Researcher: The target is a DUF3081 domain-containing protein from Colwelliaceae.

Target sequence: MSTINISHYLYVFNHLLDKGVNREGKRHCGELSVWHDMDGYTCYIGYKDLTMSLYFHNRFAYDYQDESTLKAFMLLIDNTFKKLSVR

Starting binder: DNPEEEVIEIILWIIIIFRQFSYKKAWKEIKKIAEEYRRAKAKGDSKKRLRRLKNKVIRIVKRVLKRASRKLVKLVKPLLKDLEAA

Here is the predicted structure of the unmutated complex.
């Protein structure tokens, strides 16, 4: 398993909050959606039927059905982060 | 162990919280400093430069918390402690 960098995911999360369109309590940008529950220090990223939970202190969880969905999600996040860090 | 990545993570959480509580001027200013911090880290800038940028964020957070609601203080104070320690 490759190591993930939580700060990259949080960076993308913040970007999606800026660009996303509000719908049903979530911010949507393309196939990605984001929402949060700050009472529990939890941020969420959605992609199709996958949900990633980001917790404080470098913790996370995925909820998904197919490995192909997870792989596509990780690639999409990585590509988004790379676009944001081009500078 | 990467203490600079920990600093970035804490700052990003603070931005999200201040955004939720509509502290627009503060979270935008912190976001600019966070971008500067990330660039400086990527260029291999001195730890002194990185510490100065971190301290700018700390000052902004403390300014906001002076007049913040109890709920905002409760959410941000542990993050501020972690940031000061990092």
């Amino acid at each position: 398993m490759s190591t993930i960098n939580i700060s990259h995911y949080l960076y993308v999360f913040n970007h999606l909050l800026d660009k996303g369109v509000n719908r049903e309590g979530k911010r949507h940008c393309g196939e990605l959606s984001v929402w949060h529950d700050m009472d529990g220090y939890t941020c969420y990223i959605g992609y199709k039927d996958l949900t990633m939970s980001l917790y404080f202190h470098n913790r996370f969880a995925y909820d998904y059905q197919d490995e192909s969905t997870l792989k596509a999600f990780m690639l999409l996040i990585d590509n988004t982060f790379k676009k944001l860090s081009v500078r | 162990d990467n203490p600079e990545e920990e600093v970035i993570e804490i700052i990003l959480w603070i931005i999200i919280i201040f955004r939720q509580f509509s502290y627009k001027k503060a979270w935008k200013e912190i976001k600019k400093i966070a971008e500067e911090y990330r660039r400086a880290k990527a260029k291999g800038d001195s730890k002194k430069r990185l510490r100065r940028l971190k301290n700018k964020v700390i000052r902004i957070v403390k300014r906001v918390l002076k007049r913040a609601s109890r709920k905002l203080v409760k959410l941000v104070k542990p993050l501020l402690k972690d940031l000061e320690a990092a």

Modeller: Every structure and outcome here reflects a computed prediction of the interface, not a laboratory measurement.

Researcher: What do I16V and K74Y do in the first round?

Modeller: The variant is predicted to bind more weakly, so the start remains the working design. Binder Ile16, in helix 1, sits against target Phe13, Asn14, His36, Met38 and Cys43, while binder Lys74 only grazes target Tyr41. Valine may underfill that patch, but the variant cannot be placed reliably, and either swap could be responsible.

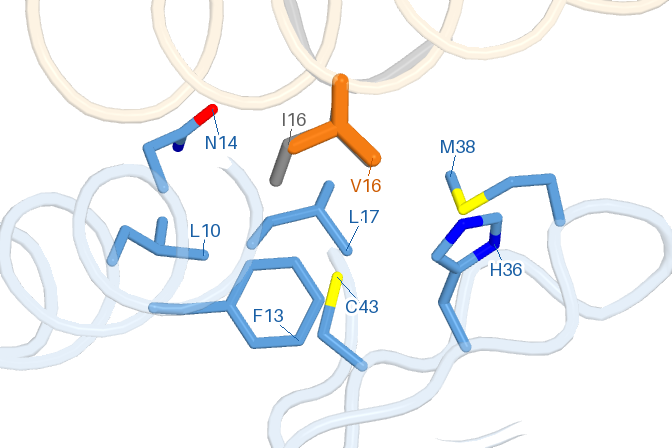
I16V, with the old side chain gray, the new one orange, and target residues including Phe13, Met38 and Cys43 blue. Only one of the repeated predictions is pictured each time, with dashes for its possible hydrogen bonds; the description keeps to bonds found in a majority of the models.

Researcher: And I15V, next door?

Modeller: Predicted binding is about the same, and the swap is not kept. Either side chain just brushes target Asn14, so the missing methyl group probably contributes little.

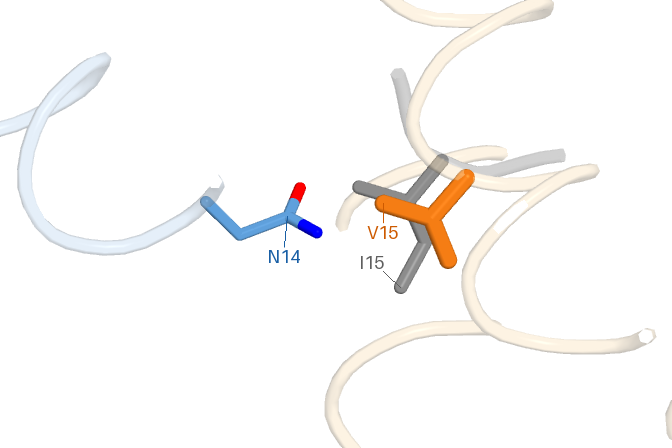
I15V beside target Asn14.

Researcher: What about F21Y in helix 1 with E35D in helix 2?

Modeller: The pair is computed to be favorable, and both join the working design. The shorter binder Asp35 hydrogen-bonds to target Tyr11, which glutamate hardly contacted. Binder Tyr21 skims target Asp39, where phenylalanine had no steady partner. Binder Lys31 loses its salt bridge to target Asp18. The new hydrogen bond may help, but neither swap is isolated.

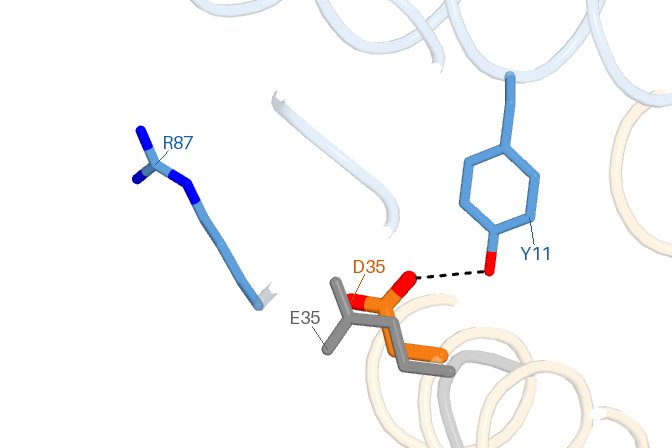
E35D with target Tyr11 and Arg87.

Researcher: How do R19A and L75V fare?

Modeller: They are computed to be neutral and are left out. Binder Ala19 gives up arginine's salt bridge to target Asp18 and hydrogen bond to the target Leu17 backbone, but also removes a positive charge near target Arg27, which may compensate. In helix 4, binder Val75 keeps leucine's packing and backbone hydrogen bond with target Tyr41.

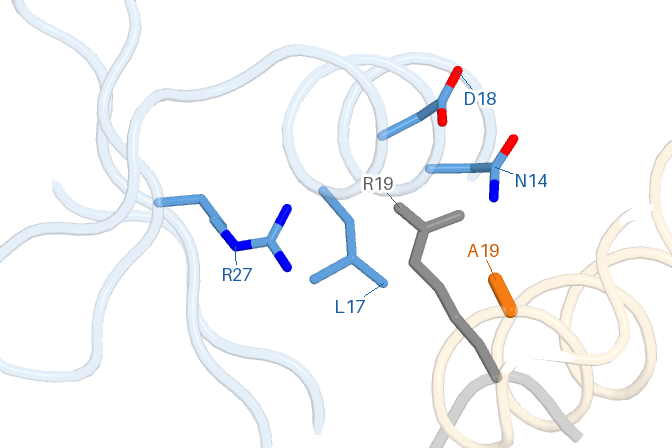
R19A with target Leu17, Asp18 and Arg27.

Researcher: And K31R with R38Y, both in helix 2?

Modeller: Predicted binding hardly moves, so neither is kept. Binder Arg31 forms a salt bridge with target Asp18. Binder Tyr38 trades arginine's hydrogen bond to target Tyr11 for bonding to target Ser7, and lies against the target's His8, Tyr11 and Phe81. These new contacts bring no evident net gain.

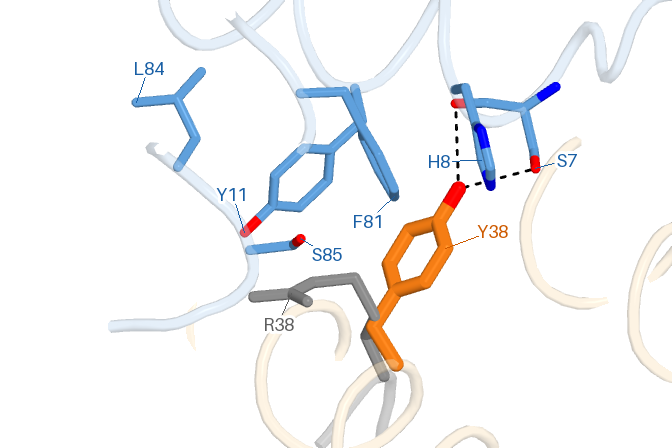
R38Y with target Ser7, His8, Tyr11 and Phe81.

Researcher: What happens with I17W and Y21R?

Modeller: That design is predicted to bind more weakly and is dropped. Binder Ile17 rested on target Met38, whereas tryptophan reaches target Gly40 and Phe56. Binder Arg21 hydrogen-bonds to the target Asp39 backbone. Meanwhile, binder Trp13 and Ile16 lose some packing, suggesting that the new side chains disturb their neighbors.

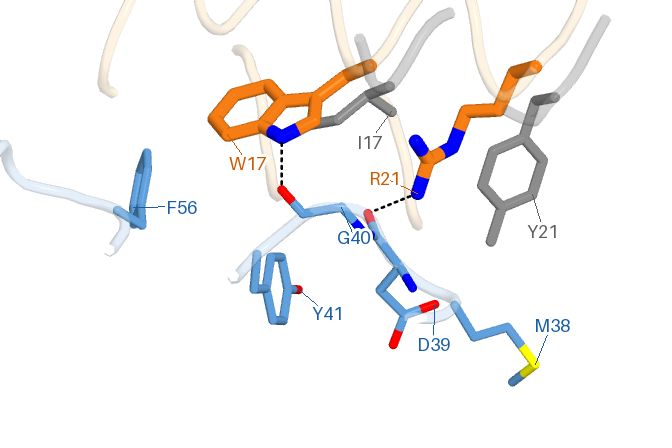
I17W and Y21R with target Met38, Asp39, Gly40 and Phe56.

Researcher: What about R38M alone?

Modeller: It is predicted to bind more tightly and becomes the working design. The binder's Met38 gives up arginine's hydrogen bond to target Tyr11 and contact with target Ser85, settling against target Tyr11 and Phe81. A flexible, uncharged side chain seems to suit these aromatic rings.

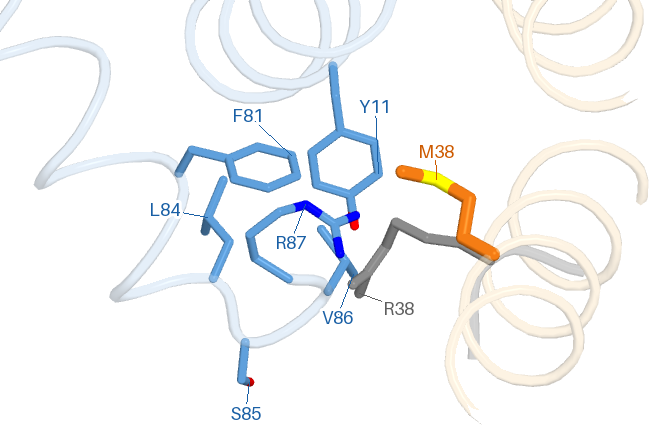
R38M with target Tyr11, Phe81 and Ser85.

Researcher: And M38Y at that same position?

Modeller: This is computed to be strongly unfavorable, so methionine stays. Tyrosine hydrogen-bonds to target Ser7 and meets target His8 and Phe81, but leaves target Tyr11. Its rigid ring may fit this surface less well than methionine.

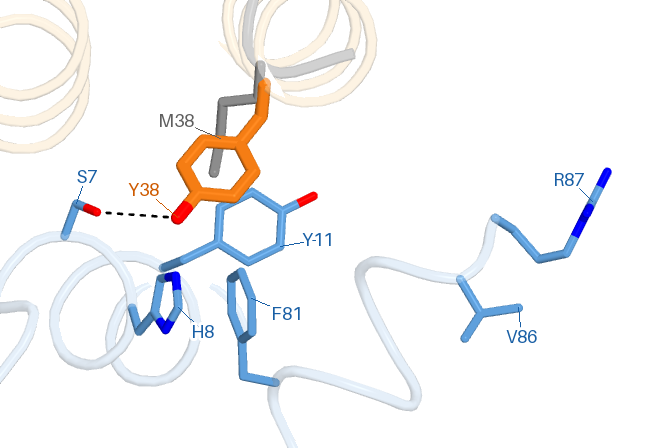
M38Y with target Ser7, His8, Tyr11 and Phe81.

Researcher: What do E9R and L12K do in helix 1?

Modeller: The variant is predicted to bind far more weakly and is discarded. Binder Glu9 contacted target Ile6 and Asn58, and binder Leu12 covered target Ser7, Leu10 and Tyr11. Burying lysine's charge there could be costly, but no dependable arrangement emerges to show the new contacts.

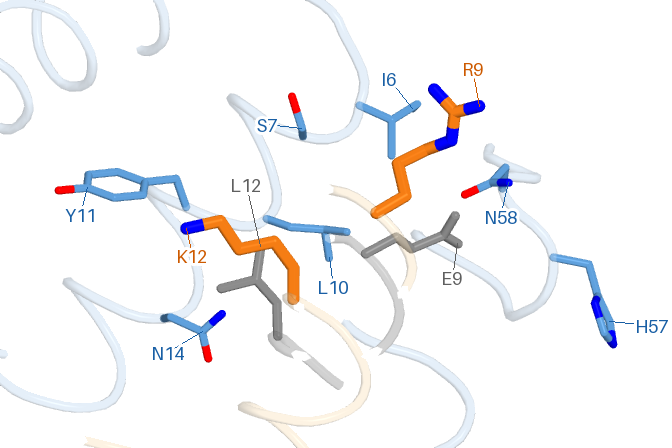
E9R and L12K with target Ile6, Leu10, Tyr11 and Asn58.

Researcher: How about L79Q in helix 4?

Modeller: It is computed to be unfavorable, so leucine remains. Binder Leu79 lies against target Tyr41 and Phe56, whereas glutamine only grazes the latter. Binder Leu75 also loses its backbone hydrogen bond with target Tyr41. A polar amide probably covers these rings poorly.

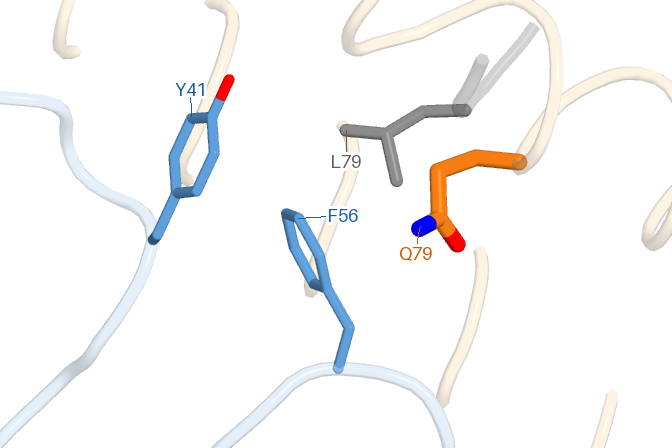
L79Q with target Tyr41 and Phe56.

Researcher: And W13R with K31Q?

Modeller: This version is predicted to bind more weakly and is set aside. Binder Trp13 fills a broad site including target Leu10, Tyr41, Cys43, Leu54 and Phe56. Arginine retains target Leu10 and Phe56 and hydrogen-bonds to the backbones of target Tyr41 and Tyr55. Binder position 31 stays peripheral. Reduced packing may matter in this combination, but the swaps are not separated.

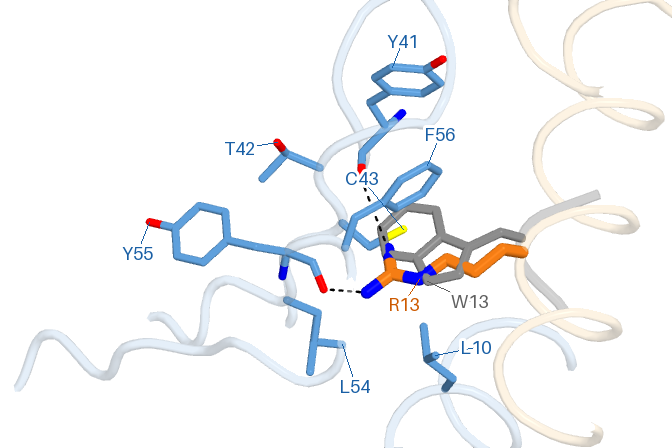
W13R with target Leu10, Tyr41, Tyr55 and Phe56.

Researcher: What does I17V do?

Modeller: It is computed to be neutral, and isoleucine stays. The smaller valine nearly loses touch with target Met38, while binder Gln20 gains contact there, perhaps compensating.

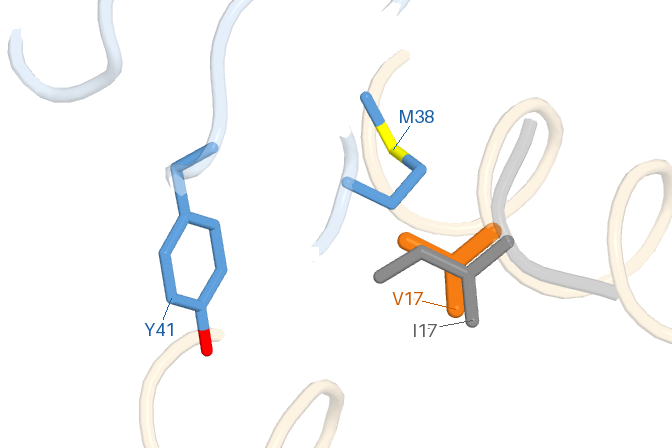
I17V with target Met38 and Tyr41.

Researcher: How does the round with E9F and L75N go?

Modeller: The pair is computed to be strongly unfavorable and is rejected. Binder Phe9 meets target Ser7, Leu10 and Asn58, but lacks glutamate's hydrogen bond to that asparagine's backbone. Binder Asn75 hydrogen-bonds to target Tyr41, where leucine had a backbone bond. Binder Arg19 also loses its salt bridge to target Asp18. These polar losses may contribute.

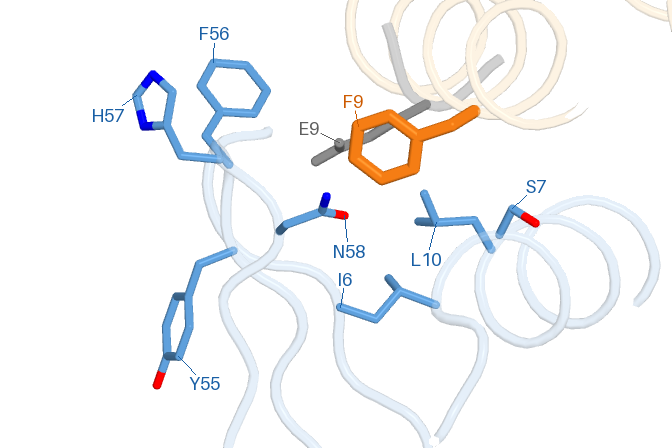
E9F with target Ser7, Leu10 and Asn58.

Researcher: What about W13R with Q20R?

Modeller: This design is predicted to bind more tightly, and both swaps enter the working design. Binder Arg13 again replaces tryptophan's broad packing with contacts to target Leu10 and Phe56 and a hydrogen bond to the target Tyr55 backbone. Binder Arg20 keeps glutamine's contact with target His36, reaches target Asp39 and hydrogen-bonds to the target Met38 backbone. Binder Tyr21 now bonds to that aspartate too. The contrast with the earlier W13R round suggests that Arg20 suits this acidic loop, without showing that Arg13 helps by itself.

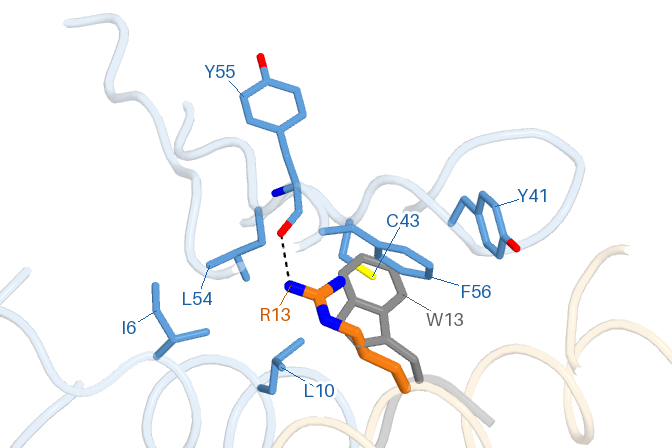
W13R with target Leu10, Leu54, Tyr55 and Phe56.

Researcher: And R20Y with K31L?

Modeller: The result is predicted to bind far more weakly, so neither is kept. Binder Tyr20 preserves arginine's partners and backbone bond, while binder Leu31 meets target His15, where lysine only skimmed target Tyr11. Binder Lys71 loses its salt bridge to target Asp39. Poorer charge pairing around that aspartate is one possible cause.

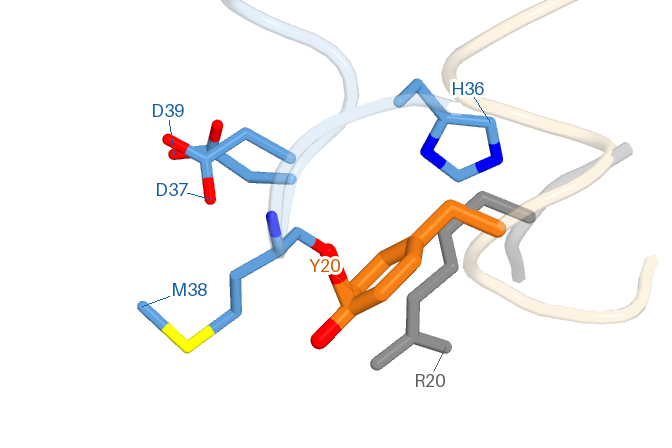
R20Y with target His36, Met38 and Asp39.

Researcher: What comes of I15S and D82T?

Modeller: They are computed to be unfavorable and are dropped. Binder Ser15 turns a glancing contact with target Asn14 into a hydrogen bond, but binder Leu12 loses its backbone bond to the same residue. In helix 4, binder Thr82 loses aspartate's faint contact with target His57. The new bond may simply displace an existing one.

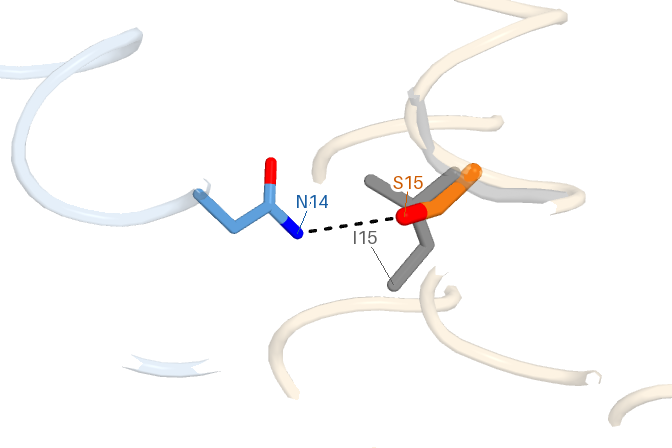
I15S beside target Asn14.

Researcher: How about K31L with L79Y?

Modeller: Together they are computed to be strongly unfavorable, leaving the working design unchanged. Binder Leu31 gains contact with target Asn14 and His15, but binder Tyr79 scarcely meets target Phe56, which leucine covered. Binder Glu9 and Ile16 also lose packing. Both pairs containing K31L fare poorly, which casts suspicion on it without isolating it.

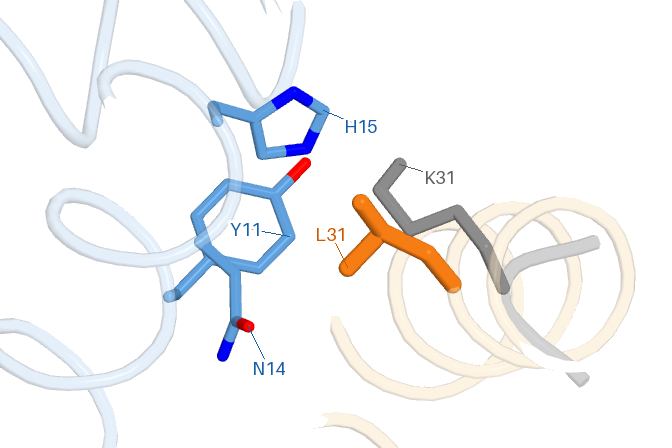
K31L with target Tyr11, Asn14 and His15.

Researcher: And E9Y with I15T?

Modeller: The variant is predicted to bind more weakly and is not kept. Binder Tyr9 retains glutamate's contacts with target Ile6 and Leu10 and adds hydrogen bonds to the backbones of target Tyr55 and His57. Binder Thr15, like isoleucine, just brushes target Asn14. Losses elsewhere may outweigh the gains: binder Arg19 loses its salt bridge to target Asp18, and binder Leu75 its packing against target Tyr41.

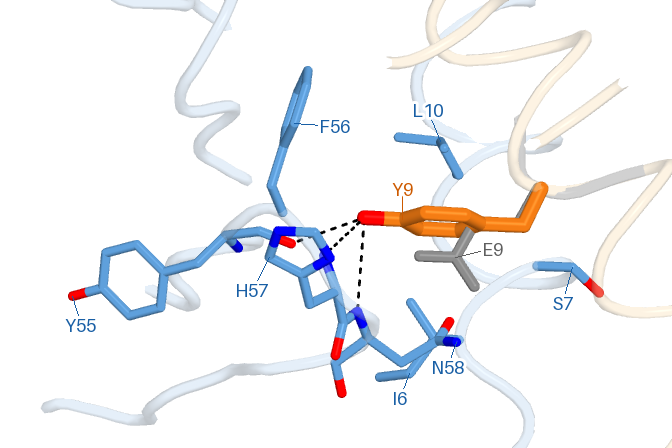
E9Y with target Ile6, Leu10, Tyr55 and His57.

Researcher: Which design is best overall?

Modeller: The one carrying W13R, Q20R, F21Y, E35D and R38M. It is predicted to bind far more tightly than the start, with a confidently modelled interface.

Final binder: DNPEEEVIEIILRIIIIFRRYSYKKAWKEIKKIADEYMRAKAKGDSKKRLRRLKNKVIRIVKRVLKRASRKLVKLVKPLLKDLEAA

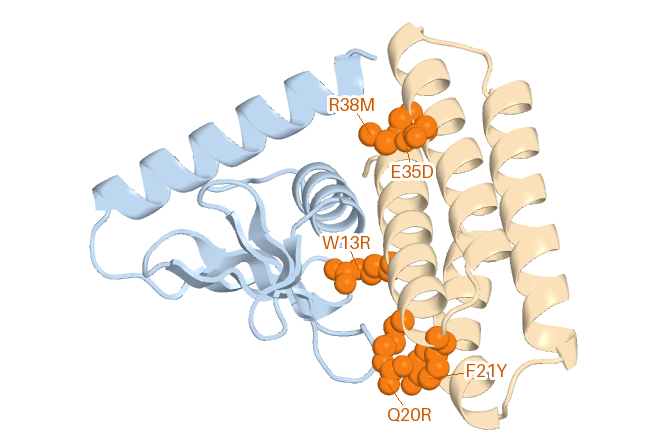
The final complex, with the target pale blue, the binder pale orange, and side chains that differ from the start as orange spheres.

Researcher: What does this target want from a binder?

Modeller: The predictions favor nonpolar side chains on its hydrophobic patches: binder Leu12 on target Leu10 and Tyr11, binder Ile16 on target Phe13 and Cys43, binder Met38 on target Tyr11 and Phe81, binder Leu75 on target Tyr41, and binder Leu79 on target Phe56. Single swaps support methionine at 38 and leucine at 79 most directly.

Around these, they favor binder Arg20, Tyr21 and Lys71 offering positive charge or hydrogen bonds to the target's Asp39 loop, and binder Asp35 bonding to target Tyr11. Arginine can replace binder Trp13 when paired with Q20R.

They argue against tyrosine at binder position 38 and glutamine at 79. Less certainly, since the swaps come in pairs, they disfavor replacing binder Glu9, placing charge at 12, shrinking 16, adding bulk at 17, or using leucine at 31. Extra hydrogen bonds alone do not ensure tighter predicted binding, especially when existing packing or salt bridges are lost.